# Interface edits in a minibinder against PerR

The target is the peroxide-responsive repressor PerR from Eubacteriales.

Target sequence: MAEKRNTKQKQVIYSVIKELKCHPTAQQLHQILMERGYNIGASTVYRVLADAVDDGIIMNVFSFDKNEHFDGNPVPHYHIICTKCGRIFDSHVPYDPEIDERGRLADEDFIISSHNLEYVGICPECQNEQE

Starting binder: PNIRVDIDALNKDPDIQRIRVNVDVDGRRRRLDLEKNQYGVAVFEFEGFRFHIFKDDDSDDPYVLLVYVFNIGVGDRIVIQVKARN

A model of the two together, with the target as the first chain:
């Protein structure tokens, strides 16, 4: 319904989320869009991001802050979540599709479609804060 | 989960900044007075869910709000449209 009148706004949201590497929440993305001079409402941002995750166009990750964060790169990859600040980073560990296959072989009566892997640790900035 | 949310607007300005939320999660109830944060979103946690409440931009009625409910452990979301009482 709202998607019809928001096509241009959807394109802007997609463009911005795909360029960002900071894995923003919907609130943070909305603020970034406003700071760049776009007139897009919060409800539009929330809906477009949710639909994009459901459609596989972007991916989501939940951090220790218990908020949904968004990654504009839908290609399967892994993340690192900082336990001190809650920021989310891309991991350099190569994606391993064999993890899904191991699950299928171990649990033959389940249809397994995907897996998640998230590392938990302390990011470089938080390490520099002398803990 | 059975989630119900009722909202009262605490300021009578069409730009609603303060709300009273009555939330019920599977029979467990709470009432909260909240202000919208710097992003225009009121946020709270209750019973393992995180709630985001903000204006529905698709409605011409300034009292129509959206409630996004995030299941923190699973990553699912529920969206509820609520008309705030004034």
């Amino acid at each position: 319904m709202a998607e019809k009148r928001n096509t241009k706004q959807k394109q802007v949201i997609y463009s911005v989320i795909k360029e960002l590497k900071c894995h923003p929440t919907a609130q943070q993305l909305h603020q970034i869009l406003m700071e760049r001079g776009y007139n897009i409402g919060a409800s539009t941002v929330y809906r477009v991001l949710a639909d994009a995750v459901d459609d596989g166009i972007i991916m989501n990750v939940f951090s220790f802050d218990k908020n949904e964060h968004f990654d504009g790169n839908p290609v399967p990859h892994y993340h690192i979540i900082c336990t001190k600040c809650g920021r989310i980073f891309d991991s350099h560990v190569p994606y391993d599709p064999e993890i899904d296959e191991r699950g299928r072989l171990a649990d033959e009566d389940f249809i397994i479609s995907s897996h998640n892997l998230e590392y938990v640790g302390i990011c470089p900035e938080c390490q520099n804060e002398q803990e | 989960p059975n989630i119900r949310v009722d909202i009262d607007a605490l300021n009578k300005d069409p730009d609603i900044q303060r709300i009273r939320v009555n939330v019920d999660v599977d029979g467990r109830r709470r009432r909260l007075d909240l202000e919208k944060n710097q992003y225009g979103v009121a946020v709270f946690e209750f019973e393992g869910f995180r709630f985001h409440i903000f204006k529905d931009d698709d409605s011409d009625d300034p009292y129509v709000l959206l409630v996004y409910v995030f299941n923190i452990g699973v990553g699912d979301r529920i969206v509820i449209q609520v008309k705030a009482r004034n």

All structures and binding changes described here are computational predictions, not experimental observations.

## 1. I72L

I72L was predicted to bind more weakly than the starting design, the first baseline. The binder's I72 sat in a loop against target K66, whereas the leucine mutant could not be placed reliably. As the two residues are equally large and both hydrophobic, isoleucine's branching may have mattered.

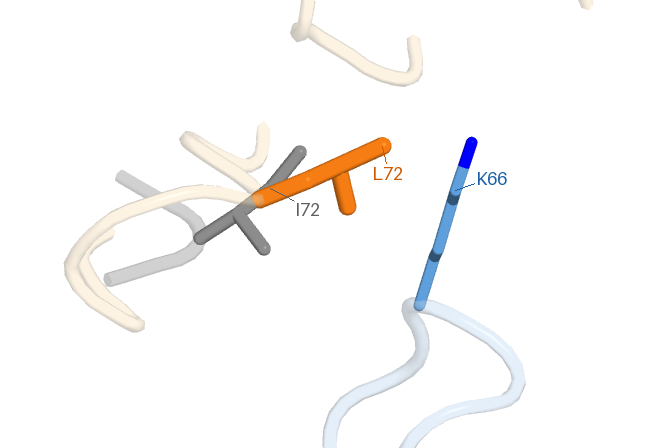
I72L beside target K66, with the old side chain in gray, the new one in orange and the target in blue. In every panel, a dashed line is a polar contact in that particular model; the text follows the consensus of the predictions, so the two can differ.

## 2. Y68D

Y68D was predicted to be deleterious. From strand 6, the binder's Y68 had rested against target Y46, and with aspartate no dependable binding mode emerged. A short, charged side chain was probably a poor substitute for a ring beside that aromatic surface.

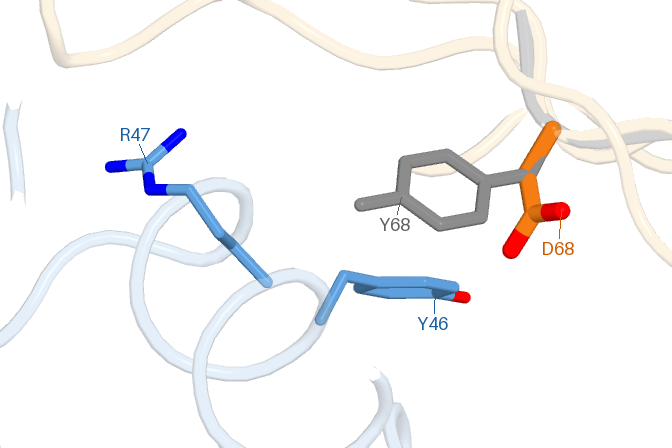
Y68D laid onto the baseline pose, with target Y46 and R47.

## 3. Q38L

Q38L was predicted to be neutral, so the baseline stayed. Neither glutamine nor leucine made lasting contact with PerR from this loop position, so the added hydrophobic surface apparently went unused.

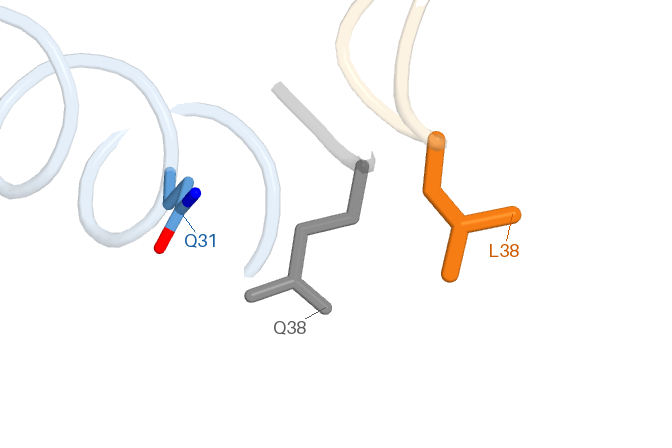
Q38L shown with target Q31.

## 4. F54L+D57P+R77L

The F54L+D57P+R77L mutant was predicted to bind worse. In the baseline, the binder's F54 lay against target A42, S43 and Y46, its D57 hydrogen-bonded to target A42 and S43, and its R77 formed salt bridges with target D54 and E68.

The mutant's placement was uncertain. Proline lacks both a carboxylate and a backbone NH, and leucine cannot pair with acids, but no edit could be blamed individually.

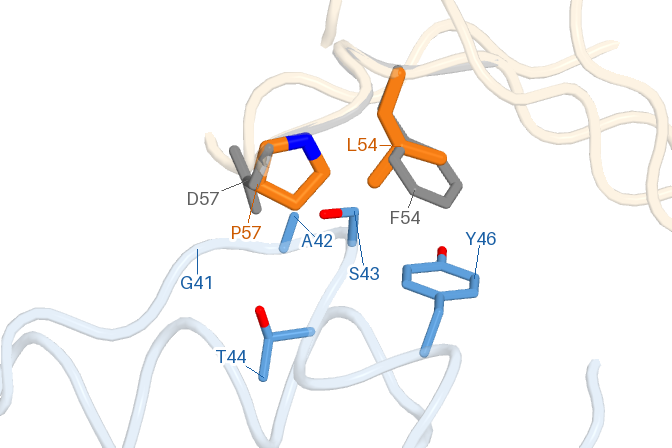
D57P and F54L laid onto the baseline pose, with target G41, A42, S43, T44 and Y46.

## 5. Y68I

Weaker binding was predicted for Y68I. The binder lost the ring that had met target Y46, and the complex had no well-defined arrangement. Since isoleucine is uncharged, this suggested that hydrophobicity alone could not replace tyrosine's shape and reach.

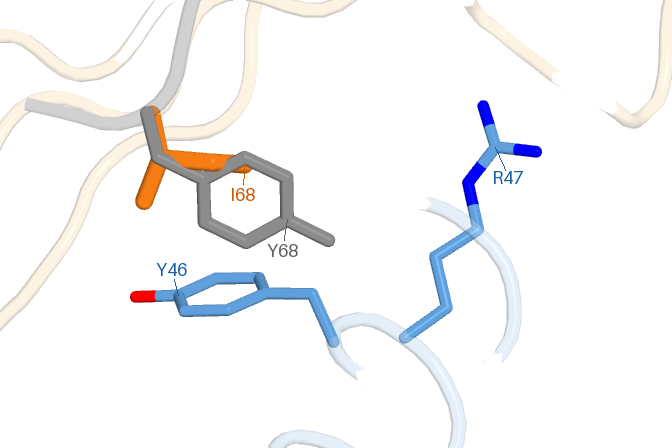
Y68I with target Y46 and R47.

## 6. Y39F+H52F+F70V

Together, Y39F+H52F+F70V were predicted to be deleterious. The binder's Y39 had leaned on target Q27 and Q31, its H52 had hydrogen-bonded to target Y46 and N67, and its F70 had touched target E68. Phenylalanine cannot make histidine's hydrogen bonds, but with simultaneous edits and no trustworthy mutant pose, the cause remained open.

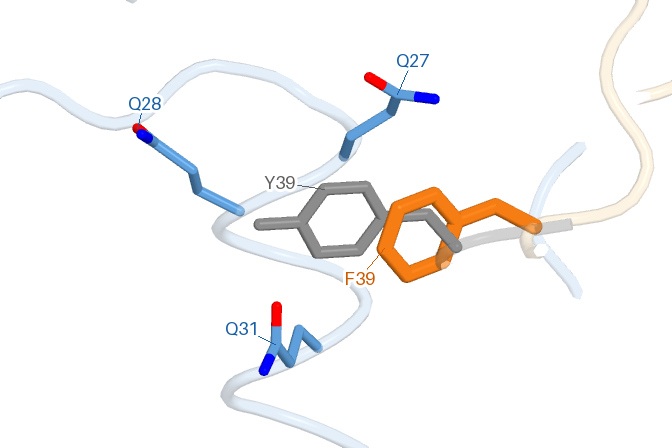
Y39F with target Q27, Q28 and Q31.

## 7. Y68V

Y68V was predicted to bind worse. Where the binder's tyrosine had met target Y46, valine gave no convincing docked structure. Like aspartate and isoleucine, it may have been too short to do the ring's job.

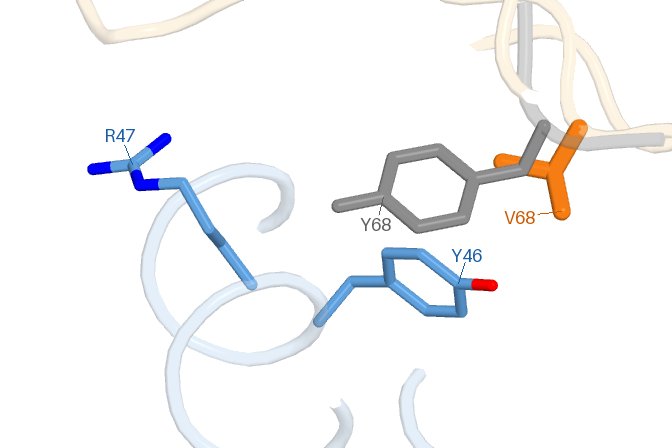
Y68V with target Y46 and R47.

## 8. F54M

F54M was predicted to bind far more tightly and became the baseline. On strand 5, methionine touched the same target helix residues as phenylalanine had: A42, S43 and Y46.

The differences appeared nearby. The backbone of binder K55 gained a hydrogen bond to target S43, and binder D57 gained one to target T44 while giving up its packing against S43. A flexible, unbranched side chain plausibly fitted this helix better than a rigid ring, letting the adjoining residues settle into hydrogen-bonding positions.

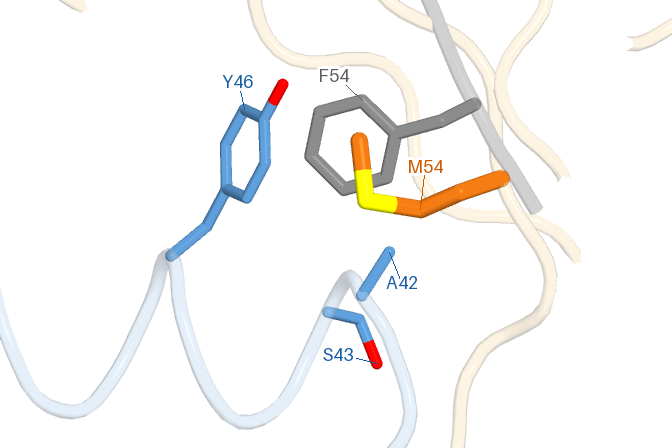
F54M with target A42, S43 and Y46.

## 9. H52L+D56Q+D57L

Much weaker binding was predicted for H52L+D56Q+D57L. The binder's H52 had hydrogen-bonded to target Y46 and its D57 to target S43 and T44, while its D56 only grazed S43. The mutant could not be docked with confidence.

Aspartate suits the start of a helix, where backbone NH groups need acceptors, and leucine's side chain offers none. That made D57L a reasonable suspect, though it was not tested alone.

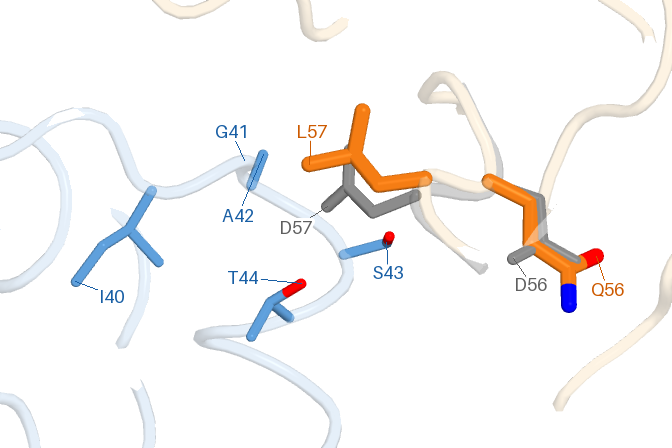
D57L and D56Q laid onto the baseline pose, with target I40 through T44.

## 10. F70V

On its own, F70V was predicted to be beneficial, and it joined F54M in the baseline. The strand 6 phenylalanine had by now been lying against target Y46, whereas valine met target F62.

Binder D56 gained a salt bridge to target R47, binder L66 reached target S43, and binder Y68 hydrogen-bonded to target E68. Hydrogen bonds from binder H52 to target Y46 and from binder D57 to the target's T44 side chain were lost. The smaller residue may have let the sheet seat better overall. The same edit had been in mutant 6, a reminder that a combination says little about each member.

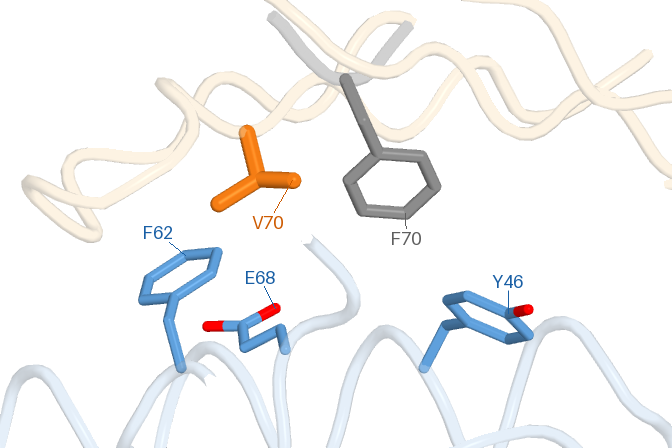
F70V with target Y46, F62 and E68.

## 11. Y68V

On the updated baseline, Y68V was again predicted to bind more weakly. Valine still touched target Y46 but could not keep the hydrogen bond to target E68, and binder R50 lost its bond to the backbone of target K66. Tyrosine seemed to contribute through both ring and hydroxyl.

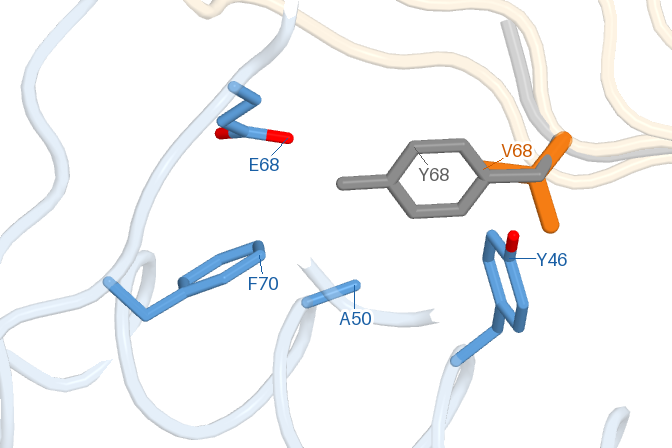
Y68V with target Y46, A50, E68 and F70.

## 12. D57T+Y68M+R77V

D57T+Y68M+R77V was predicted to be strongly deleterious. It replaced the binder's aspartate at target A42 through T44, its tyrosine at target Y46 and E68, and its arginine bridging target D54 and E68. No reliable complex was obtained. Disturbing several polar anchors at once could explain the large drop, but their shares were unknown.

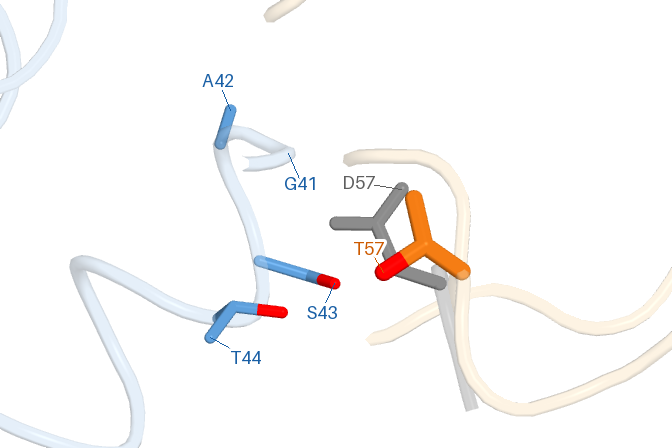
D57T laid onto the baseline pose, with target G41, A42, S43 and T44.

## 13. N37S+V41I+Y68V

The prediction for N37S+V41I+Y68V was worse binding. In the binder's loop, S37 lost asparagine's hydrogen bond to target Q27, while I41 made fuller contact than valine, reaching target Q27, A42 and Y46. Binder V68 again lacked the bond to target E68. Given its showing alone, Y68V may have been enough to outweigh the added packing.

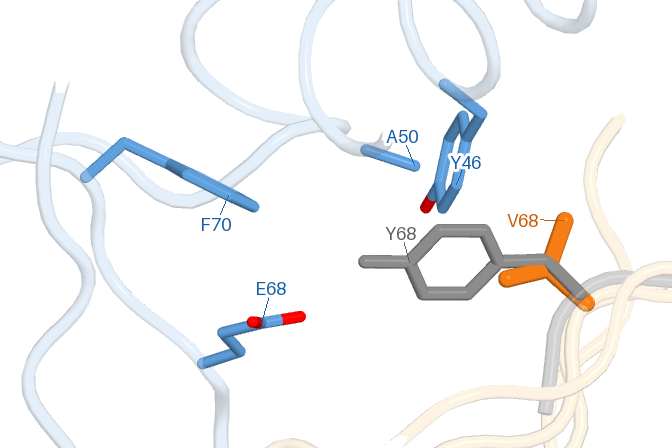
Y68V, one edit of this mutant, with target Y46, A50, E68 and F70.

## 14. N71R+I78Q+V79F

N71R+I78Q+V79F was predicted to bind better, and all three edits were carried forward. On strand 7, binder V79 had only brushed target A50, but phenylalanine spread across target Y46, R47 and A50. Binder position 71 hardly met target F62 before or after, and position 78 had no steady partner.

Elsewhere, binder H52 regained its hydrogen bond to target Y46, while binder R50 let go of target D65 and K66. The new aromatic packing was the likeliest source of the gain, although V79F was never isolated.

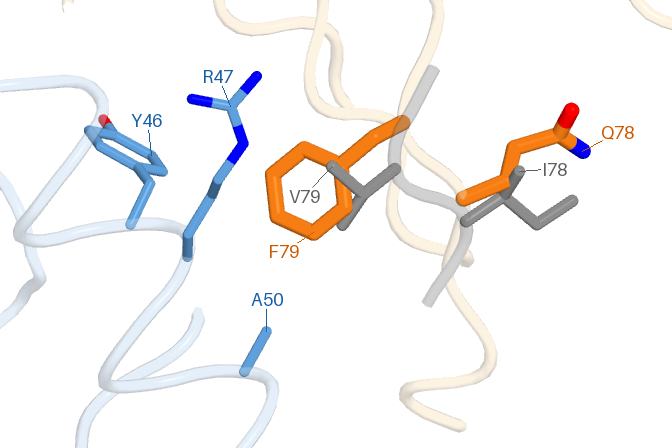
V79F and I78Q with target Y46, R47 and A50.

## 15. H52L+D58W+V70Y

H52L+D58W+V70Y was predicted to bind more weakly. Binder L52 stayed against target Y46 without the hydrogen bond, and binder W58 stayed against target R47 without the salt bridge. Binder Y70 added packing on target F62 and E68 and a bond to the target's K66 backbone, but binder N37 and V41 lost their contacts with target Q27. The extra bulk apparently did not repay these losses.

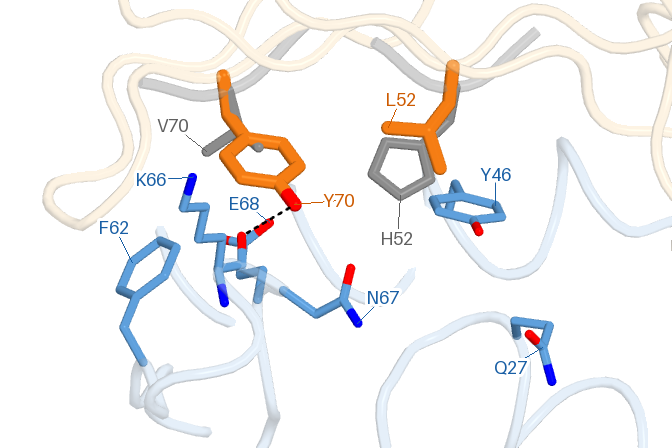
V70Y and H52L with target Q27, Y46, F62, K66, N67 and E68.

## 16. R77K

R77K left predicted binding about the same and was not kept. On strand 7, lysine preserved the contact with target A50 and the salt bridge to D54, but not arginine's reach to target V53 and E68. Keeping the positive charge may have sufficed, perhaps helped by binder R50 returning to target D65 and K66.

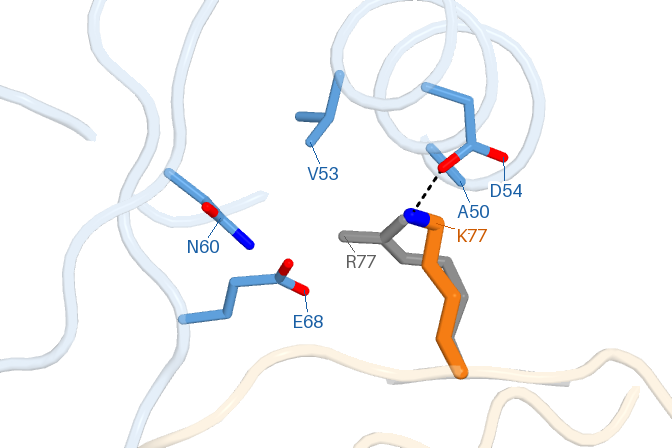
R77K with target A50, V53, D54, N60 and E68.

## 17. R50L

R50L was predicted to be neutral, leaving the baseline unchanged. Leucine on strand 5 still lay against target N67 but gave up arginine's hydrogen bond to it. That bond probably added little, as is common where water competes for polar groups.

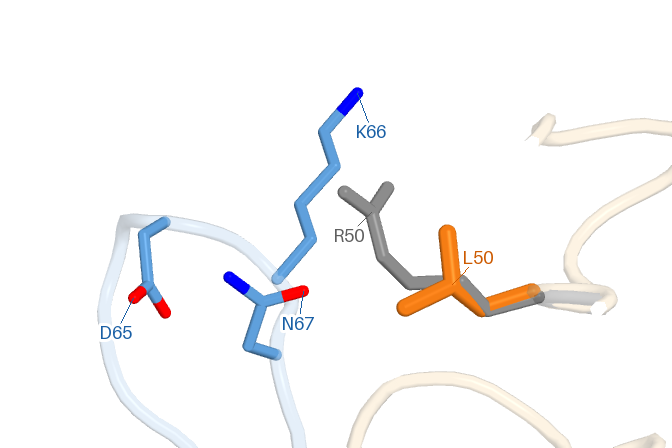
R50L with target D65, K66 and N67.

## 18. Y39F+V41I+H52N

No appreciable change was predicted for Y39F+V41I+H52N, and it was not adopted. Binder F39 kept tyrosine's contacts with target Q27 and Q31, and binder I41 extended to target Y46. Binder N52 touched Y46 without histidine's hydrogen bond, and the bond from binder K55 to target S43 disappeared. The edits were either individually mild or offset one another.

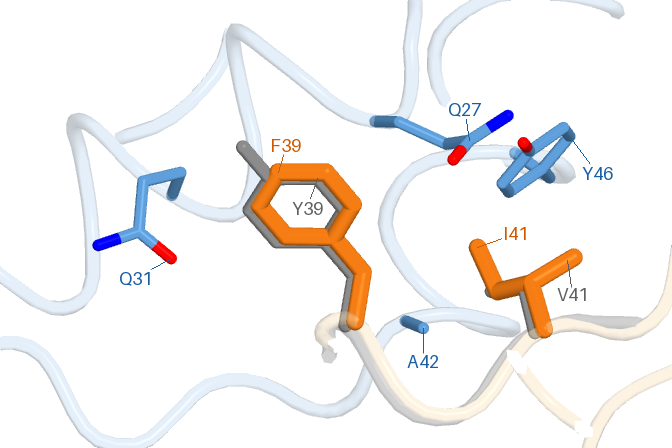
Y39F and V41I with target Q27, Q31, A42 and Y46.

## 19. N2S+V43E+Q78Y

N2S+V43E+Q78Y was predicted to bind about as well as the baseline, which stayed in place. Glutamate on strand 4 hydrogen-bonded to target Q27, which valine had scarcely reached, while binder positions 2 and 78 had no lasting target contact either way. The new bond may only have repaid the cost of taking water away from a charged group.

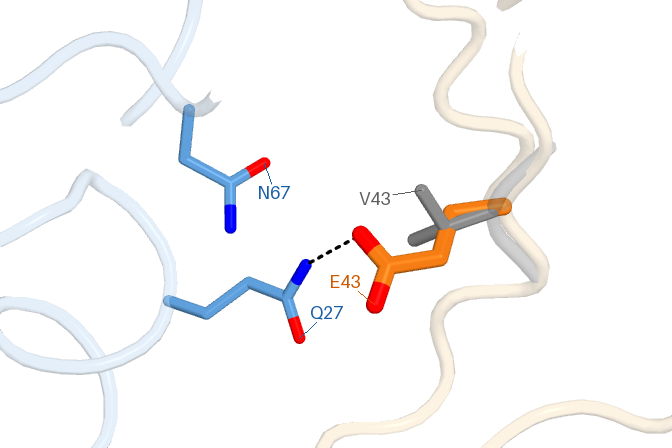
V43E with target Q27 and N67.

## What PerR wants from a binder

The best design was mutant 14, carrying F54M+F70V+N71R+I78Q+V79F. It was predicted to bind far more tightly than the start, with a confidently modelled interface.

Final binder: PNIRVDIDALNKDPDIQRIRVNVDVDGRRRRLDLEKNQYGVAVFEFEGFRFHIMKDDDSDDPYVLLVYVVRIGVGDRQFIQVKARN

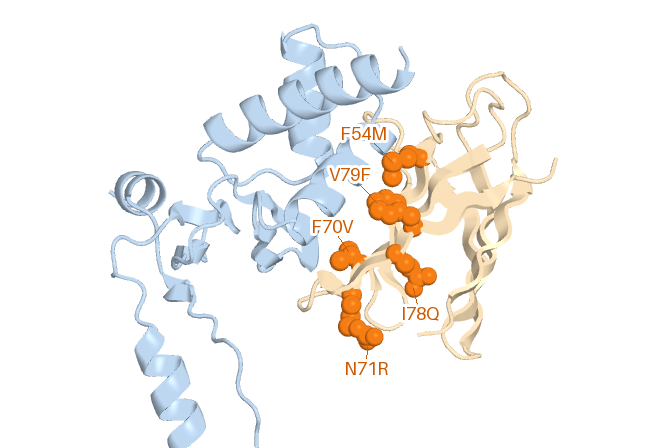
The final complex, with PerR in pale blue, the binder in pale orange and side chains that differ from the start as orange spheres.

The predictions favored close packing around the target helix bearing S43, Y46, R47 and A50. On the binder, that meant flexible methionine at 54, tyrosine at 68 to serve both target Y46 and E68, and probably phenylalanine at 79. At 70, compact valine was preferred to phenylalanine.

Around that core, the favored design placed binder D57 at the start of the target helix, D56 and D58 against target R47, and a positive residue at 77 facing target D54, with lysine doing about as well as arginine. Binder H52 met target Y46, binder N37, Y39 and V41 covered target Q27, and binder E45 and I72 met target K66. Support for most of these came only from contacts or combined edits. Binder positions 2, 38, 43, 50 and 78 tolerated the changes tried.

The predictions argued against replacing binder Y68 with short aliphatic or acidic residues, swapping I72 for leucine, or stripping several polar contacts at once from binder positions 52, 57, 58 and 77.